Side-chain changes in a minibinder against UDP-glucose 6-dehydrogenase

The starting design is an 88-residue, four-helix minibinder that lays its last helix across UDP-glucose 6-dehydrogenase from Alphaproteobacteria. All structures and binding effects described here are computed predictions rather than measurements.

Target sequence, possibly one domain of the enzyme: MGRKIVKALGGDARGKTVALLGLTFKPNTDDMRDAPSLAIVQALEDAGARIVAYDPEGMDVAAPMMPSVTMAKDAYEAAEGADVLVLVTEWDIFRALDMKRLASAMNGNALVDLRNIYPLAEVTEAGFTLARVGAAS

Starting binder: GNFEFERELFEEFRRSGDFERFAERFYEELSERYGGRAYERAMRVFEELVEFYRRYAEEYDEREYAYYTALAIIAIFMTLELLEEMNQ

The two are predicted to dock like this:
């Protein structure tokens, strides 16, 4: 009864896949203590989304904390079939990703880049619709 | 989806460092966006994240936790809105 309201929130994400890039609190650590990704995962799974994640160092620590999340071996595998790609932690290796390759692997074209690590022109040319905070368009 | 509210609110927070004001304004926006049971769900998620921040308000690096907590709140609601748009 109580969780049926999650679907009524207008966030019926059943059949949708979200790719998360980064899980740790910040780059260059495997520290998952009180990492914001835990709340993100819980909220998106409560909405019915399937989550695939990649983090360069934090996945072994994170896996038992988020058992329904699929851990990918790299960012491109995480993006395969995703409807939305979300950058959570600004690891340096994510700055060098091939944006056209990412977009080609995805089912959708939405990119949430809250860290502003991707140049707008590059991601738009690759076919992404970018959602970000800070700098306008 | 253009997320103008989220962008403006985050910029205000980044300049002020005032997480409580960020939380208050985001709370008001949730009240405008959702009603009934949808409001209760959105408020539960939001309150869990605010409690996450407040747990660390007593720690030395309060601004770092406030920053990442605000980003998590924004990421959740932007992602949920994008996914909902795909169902239309």
């Amino acid at each position: 009864m109580g969780r049926k309201i999650v679907k009524a929130l207008g966030g019926d994400a059943r059949g949708k896949t979200v790719a998360l890039l980064g899980l740790t609190f910040k780059p260059n650590t495997d520290d998952m203590r009180d990492a914001p990704s835990l709340a993100i995962v819980q909220a998106l799974e409560d909405a019915g989304a399937r989550i695939v994640a990649y983090d360069p160092e934090g996945m072994d620590v994170a896996a038992p904390m988020m058992p329904s999340v699929t851990m990918a071996k790299d960012a491109y595998e995480a993006a395969e079939g995703a409807d939305v790609l979300v950058l959570v932690t600004e690891w340096d290796i994510f700055r060098a990703l091939d944006m056209k390759r990412l977009a080609s692997a995805m089912n959708g074209n939405a990119l949430v880049d809250l860290r502003n690590i991707y140049p707008l022109a590059e991601v738009t040319e690759a076919g992404f619709t970018l959602a970000r905070v800070g700098a306008a368009s | 989806g253009n997320f103008e509210f989220e962008r403006e609110l985050f910029e205000e927070f980044r300049r002020s460092g005032d997480f409580e004001r960020f939380a208050e304004r985001f709370y008001e926006e949730l009240s405008e966006r959702y009603g009934g049971r949808a409001y209760e769900r959105a408020m539960r998620v939001f309150e869990e994240l605010v409690e996450f921040y407040r747990r660390y308000a007593e720690e030395y690096d309060e601004r770092e936790y406030a920053y990442y907590t605000a980003l998590a709140i924004i990421a959740i609601f932007m992602t949920l809105e994008l996914l909902e748009e795909m169902n239309q």

Helix 4 covers a hydrophobic surface that includes target Val18, Ile40, Leu44 and Val84. Helix 1 rests against target Val133, and helix 3 runs past target Ala43 and Ala39. Residues belong to the binder unless identified as the target's.

The first mutant changes Tyr56 to Phe and Glu64 to Asp, and predicted affinity holds level. Phe56, on helix 3, still lies against target Asp34 but lacks the hydroxyl that hydrogen-bonded to it. On helix 4, the shorter Asp64 loses target Phe25 and a salt bridge to target Lys26. Neither polar link appears essential, and the start remains the running best.

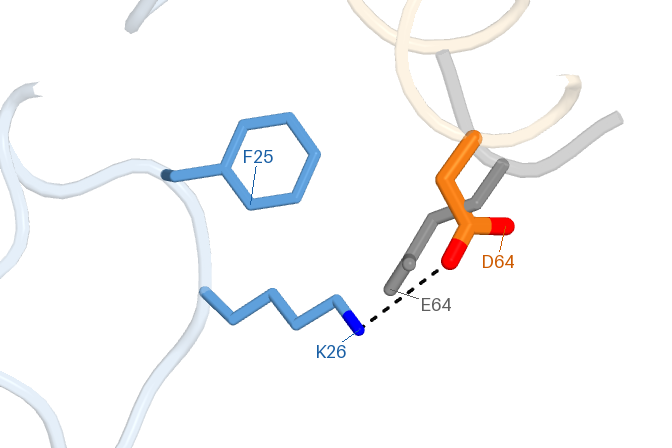
Glu64 to Asp beside target Phe25 and Lys26, with the old side chain gray, the new one orange and target residues blue. These views use one predicted model apiece and draw its polar contacts as dashes; a bond that most other predictions lack is treated as absent in the text.

Changing Glu40 to Tyr and Tyr56 to Lys leaves predicted affinity about the same. Position 40, on helix 3, makes no lasting target contact either way. Lys56 trades the hydrogen bond with target Asp34 for a salt bridge, apparently an even exchange. Neither mutation is kept.

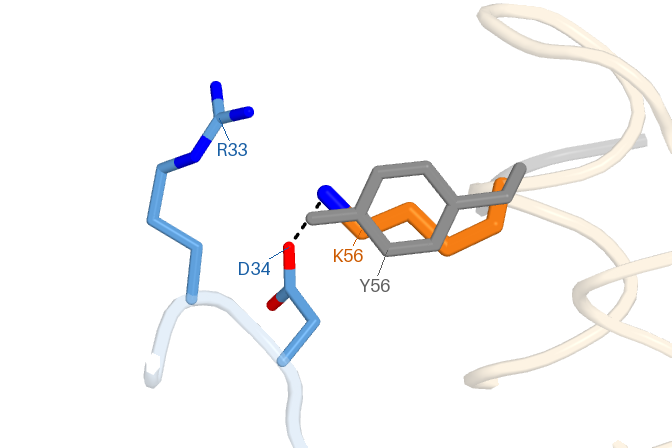
Tyr56 to Lys beside target Arg33 and Asp34.

With Gly35 to Ser, predicted affinity rises. The glycine, in the loop before helix 3, has no steady contact, whereas serine forms a backbone-to-backbone hydrogen bond with target Lys7. Serine is less flexible and may settle the loop into a suitable shape. This mutant becomes the running best.

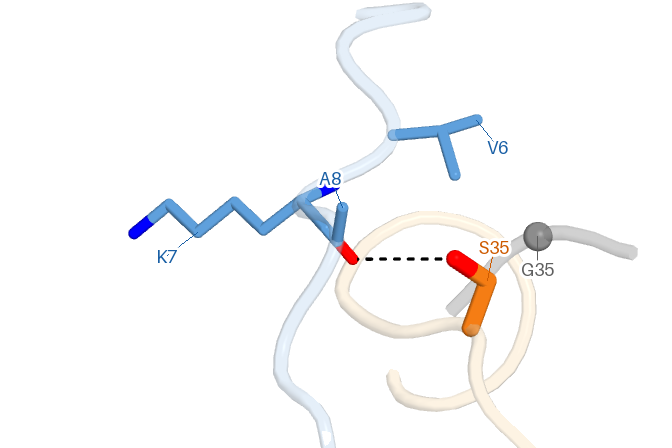
Gly35 to Ser near target Val6, Lys7 and Ala8, with the old binder laid onto the new pose.

Tyr65 to Gly together with Leu71 to Val makes predicted affinity fall. Position 65 loses a glancing contact with target Asp34, and position 71 shifts from target Arg115 to Leu114. Both replacements are poorer helix formers and may loosen helix 4, though their effects cannot be separated.

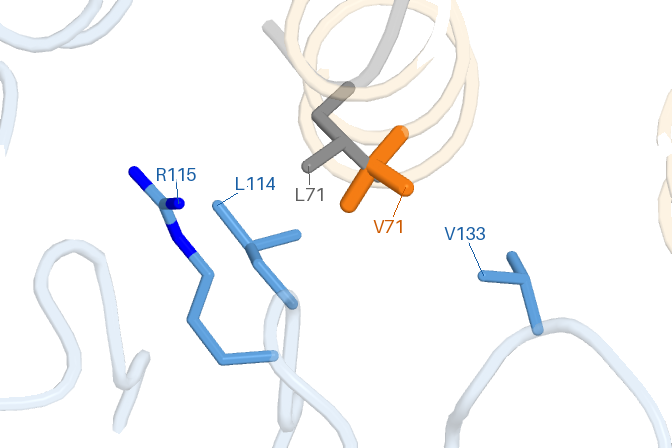
Leu71 to Val with target Leu114, Arg115 and Val133.

When Ile74 changes to Val, predicted affinity falls. Both side chains reach from helix 4 to target Val133. Valine is one carbon smaller and may fit less snugly, but the contacts show no clear cause.

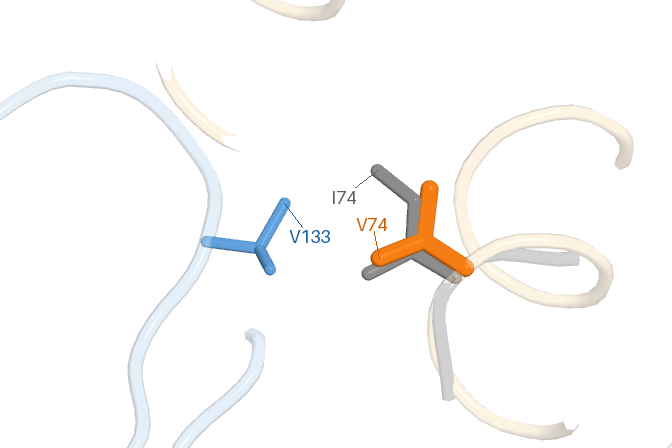
Ile74 to Val beside target Val133.

The next mutant combines Arg14 to Pro with Tyr39 to Phe, and predicted affinity falls. Position 14 loses its faint contact with target Gly134 and Ala135, while position 39, on helix 3, leaves target Leu9. Proline lacks a backbone amide hydrogen and could disturb helix 1, but it is not tested alone.

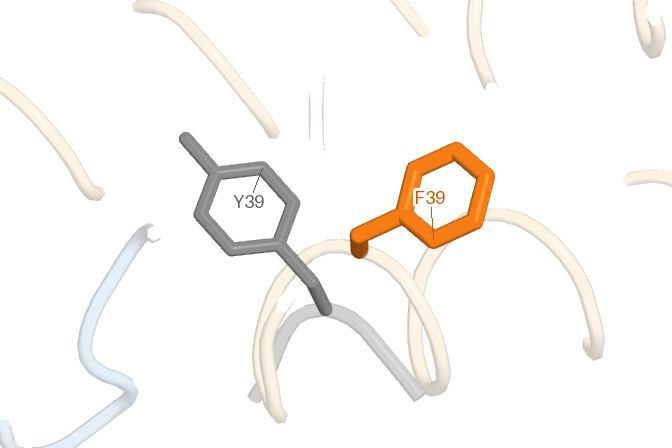
Tyr39 to Phe, with the old binder laid onto the new pose and no target residue close enough to draw.

Pairing Ile74 to Val with Met86 to Asp gives no clear change in predicted affinity. Val74 still meets target Val133, while position 86, late in helix 4, lets go of target Asp83. The contacts do not explain why the pair escapes the cost of Val74 alone. The Ser35 mutant remains the running best.

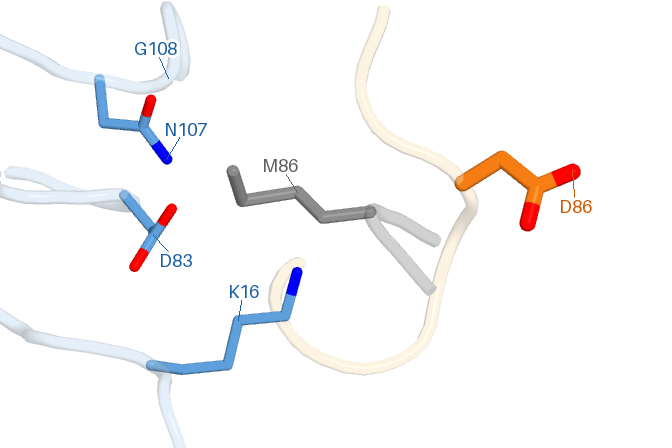
Met86 to Asp with target Lys16, Asp83, Asn107 and Gly108.

With Arg37 to Ser and Leu83 to Asn, predicted affinity falls sharply, and the binder can no longer be placed reliably. Arg37 only grazes target Gly10 in the running best, whereas Leu83 nestles among target Lys16, Val18 and Val84. A polar amide in that largely greasy site is the likelier cause.

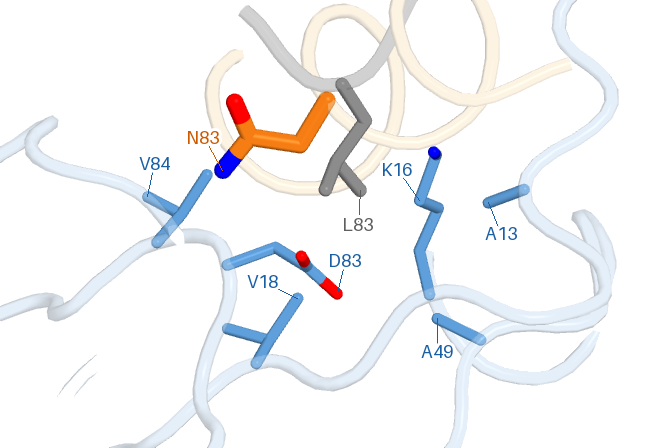
Leu83 to Asn, laid onto the earlier pose, among target residues including Lys16, Val18 and Val84.

Tyr39 to Phe now accompanies Tyr68 to Glu, and predicted affinity rises. On helix 4, Tyr68 lies against target Phe25, Pro36 and Arg115; glutamate keeps the first contact and forms a salt bridge with the arginine. Phe39 stays against target Leu9 and adds a backbone hydrogen bond to it. Charge pairing is a plausible reason, though either mutation may contribute. Both join Ser35 in the running best.

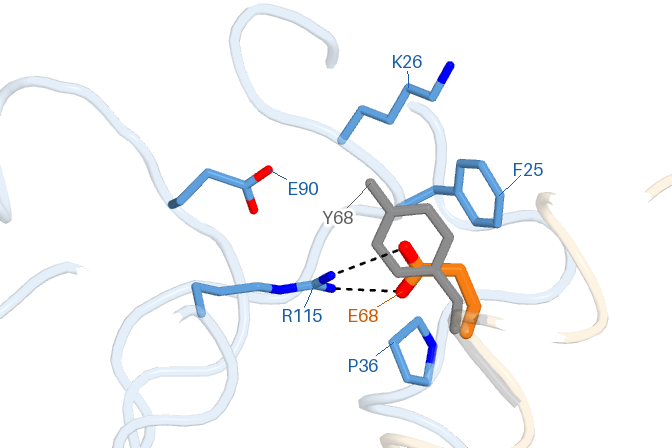
Tyr68 to Glu with target residues including Phe25, Pro36 and Arg115.

After Ala72 changes to Thr, predicted affinity is essentially unmoved. Both residues touch target Pro36 from helix 4, suggesting room for a slightly larger side chain but no reward for it. Alanine stays.

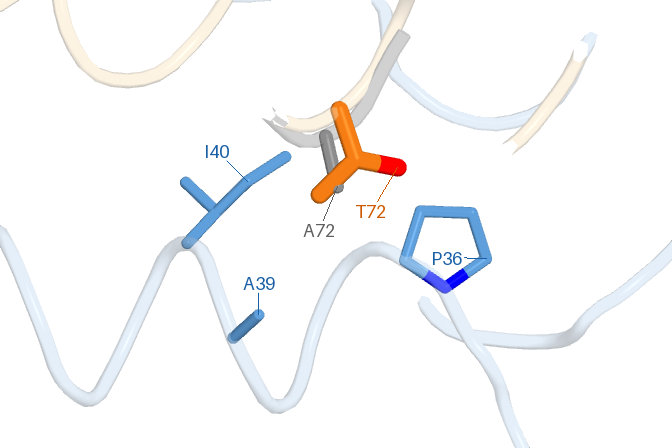
Ala72 to Thr near target Pro36, Ala39 and Ile40.

For Ala72 to Pro with Met78 to Ile, predicted affinity falls steeply. Pro72 touches target Ile40 as well as Pro36, and position 78 moves from target Ala131 and Val133 to Val112. Helix 3 also loses contacts. Since threonine is tolerated at 72, backbone distortion by proline is a reasonable suspect, although Ile78 may share the blame.

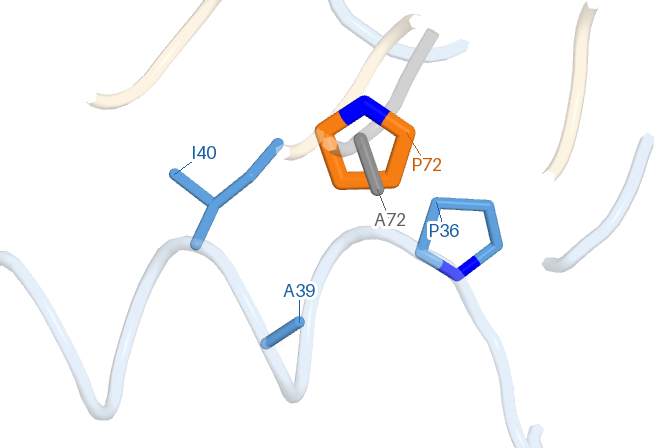
Ala72 to Pro near target Pro36, Ala39 and Ile40.

Changing Glu48 to Asn and Leu80 to Val brings a large fall in predicted affinity. Position 48, on helix 3, gives up only a light touch on target Gln42. Val80, on helix 4, keeps target Leu9 but no longer reaches target Leu44, and the binder loses its backbone bonds to target Lys7. Leucine's length may help hold these neighboring contacts together.

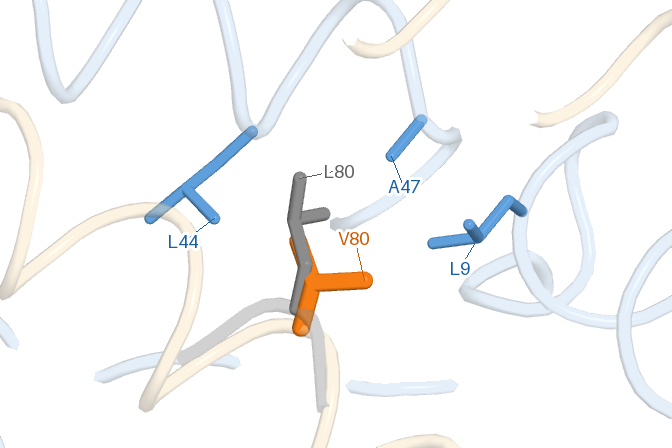
Leu80 to Val among target Leu9, Leu44 and Ala47.

With Phe39 to Arg and Leu80 to Pro, predicted affinity falls a long way, and no dependable binding arrangement emerges. Both original residues cover target Leu9, and Leu80 also meets target Leu44. A charge beside this hydrophobic patch and a proline within helix 4 could each be damaging.

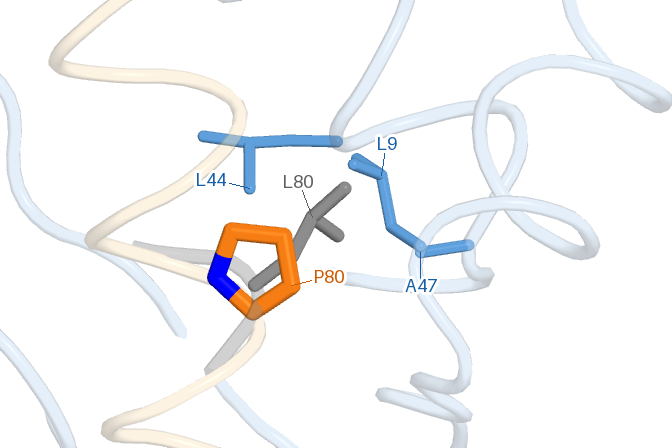
Leu80 to Pro with target Leu9, Leu44 and Ala47.

Ser35 to Tyr is combined with Met86 to Asp, and predicted affinity falls. Tyr35 loses the backbone bonds to target Lys7 and Leu9 and merely brushes target Ile5. Asp86 gains a salt bridge to target Lys16 but sits near the like charge of target Asp83, which methionine had contacted. Asp86 was tolerated in an earlier pair, so the bulky loop residue seems more suspect.

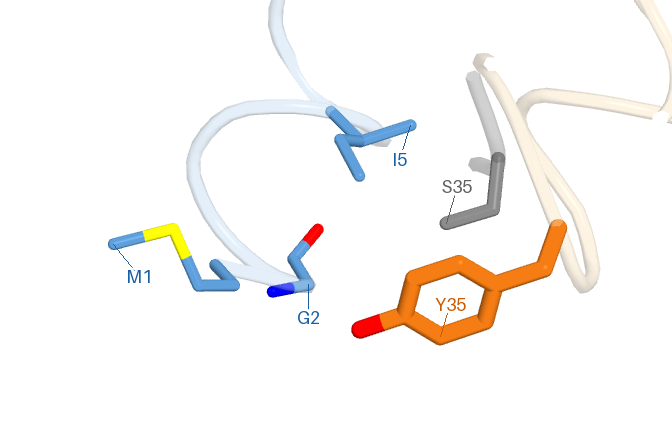
Ser35 to Tyr near target Met1, Gly2 and Ile5, with the old binder laid onto the new pose.

When Ile76 changes to Tyr, predicted affinity falls sharply. Isoleucine, midway along helix 4, fits against target Ala39, Ile40 and Ala43. Tyrosine instead meets target Ala43 and Leu44, and the backbone bonds to target Lys7 and Leu9 disappear. The ring is probably too large for this close fit and displaces the binder.

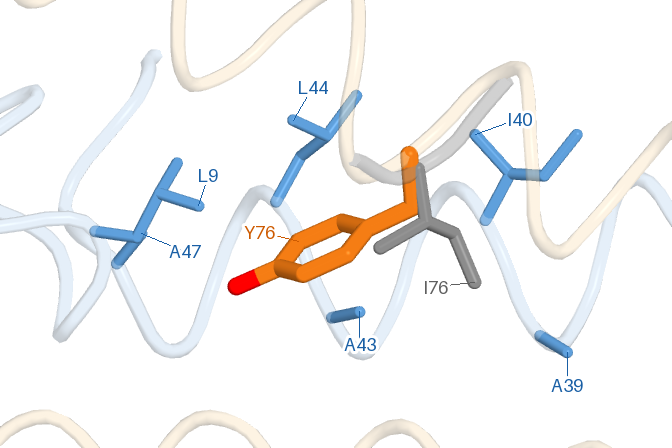
Ile76 to Tyr among target residues including Ala39, Ile40, Ala43 and Leu44.

Glu32 to Gln with Tyr56 to Leu leaves predicted affinity much as it was. Either residue at 32, on helix 2, only skims target Val6, and Leu56 rests against target Asp34 where tyrosine made light contact. Both positions appear peripheral, and neither mutation is retained.

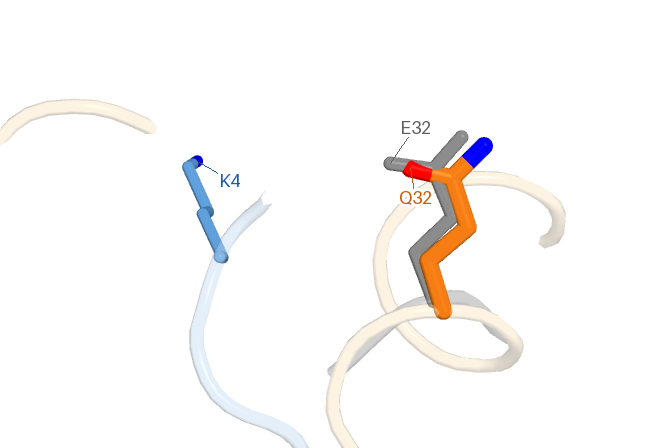
Glu32 to Gln beside target Lys4.

With Tyr56 to Asn and Asn87 to Arg, predicted affinity stays level. Asn56 drops a marginal contact with target Asp34, while Arg87, near the binder's end, grazes target Asp12 as asparagine did. Little seems at stake at either edge, and the running best is unchanged.

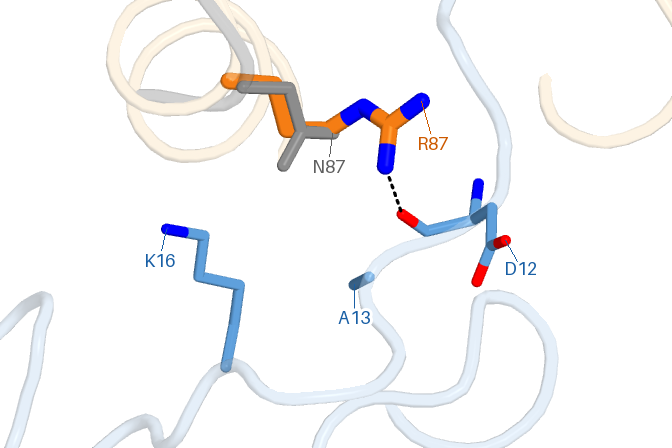
Asn87 to Arg near target Asp12, Ala13 and Lys16.

Changing Arg14 to Glu and Phe52 to Glu makes predicted affinity rise. Glu14 gains only a faint contact with target Gly134 and Ala135, and position 52, on helix 3, loses its contact with target Asp34. These contacts do not account for the gain, though the added negative charge might play a part. Both mutations are kept.

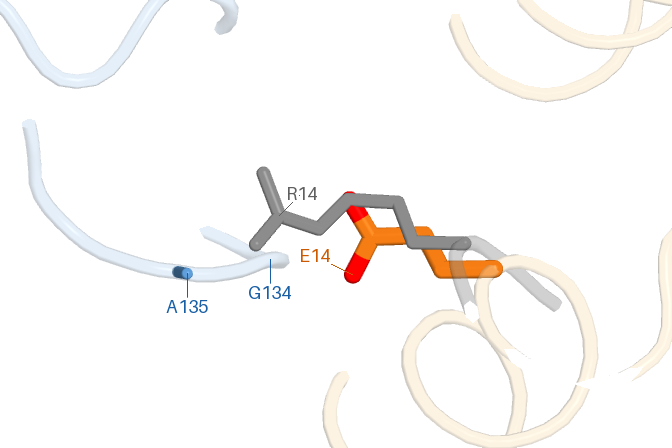
Arg14 to Glu beside target Gly134 and Ala135.

This mutant is the overall best, with predicted affinity far above that of the start and a confidently modelled interface. It carries Arg14 to Glu, Gly35 to Ser, Tyr39 to Phe, Phe52 to Glu and Tyr68 to Glu.

Final binder: GNFEFERELFEEFERSGDFERFAERFYEELSERYSGRAFERAMRVFEELVEEYRRYAEEYDEREYAYETALAIIAIFMTLELLEEMNQ

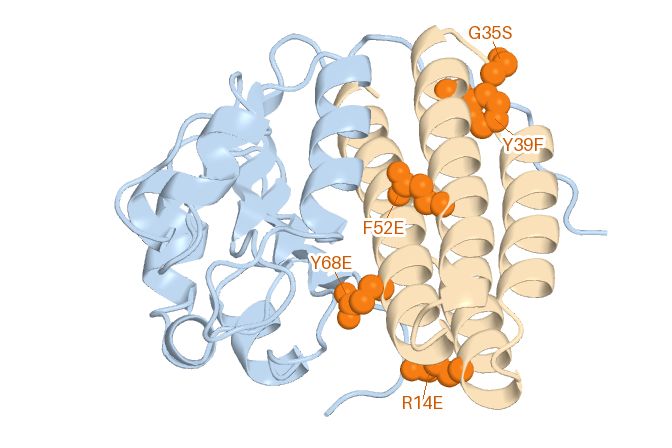
The final complex, with the target pale blue, the binder pale orange and side chains that differ from the start as orange spheres.

Against this target, the predictions favor an unbroken helix 4 bearing well-sized aliphatic side chains: Ile76 against target Ala39, Ile40 and Ala43, Leu80 spanning target Leu9 and Leu44, and Leu83 beside target Val18 and Val84. Isoleucine is the safer choice at 74, facing target Val133, and a small residue suffices at 72. Around this core they favor serine at 35, whose backbone pairs with target Lys7 and Leu9. They also favor Phe39 on target Leu9 combined with Glu68 opposite target Arg115, and glutamates at 14 and 52, each supported only as a pair.

Positions 32, 40, 56, 64 and 87 tolerate the replacements tried. The predictions argue against bulk at 76 and probably at 35. On the less direct evidence of double mutants, they also discourage proline or glycine within the contacting helices, a shorter residue at 80, a polar one at 83 and a positive charge at 39.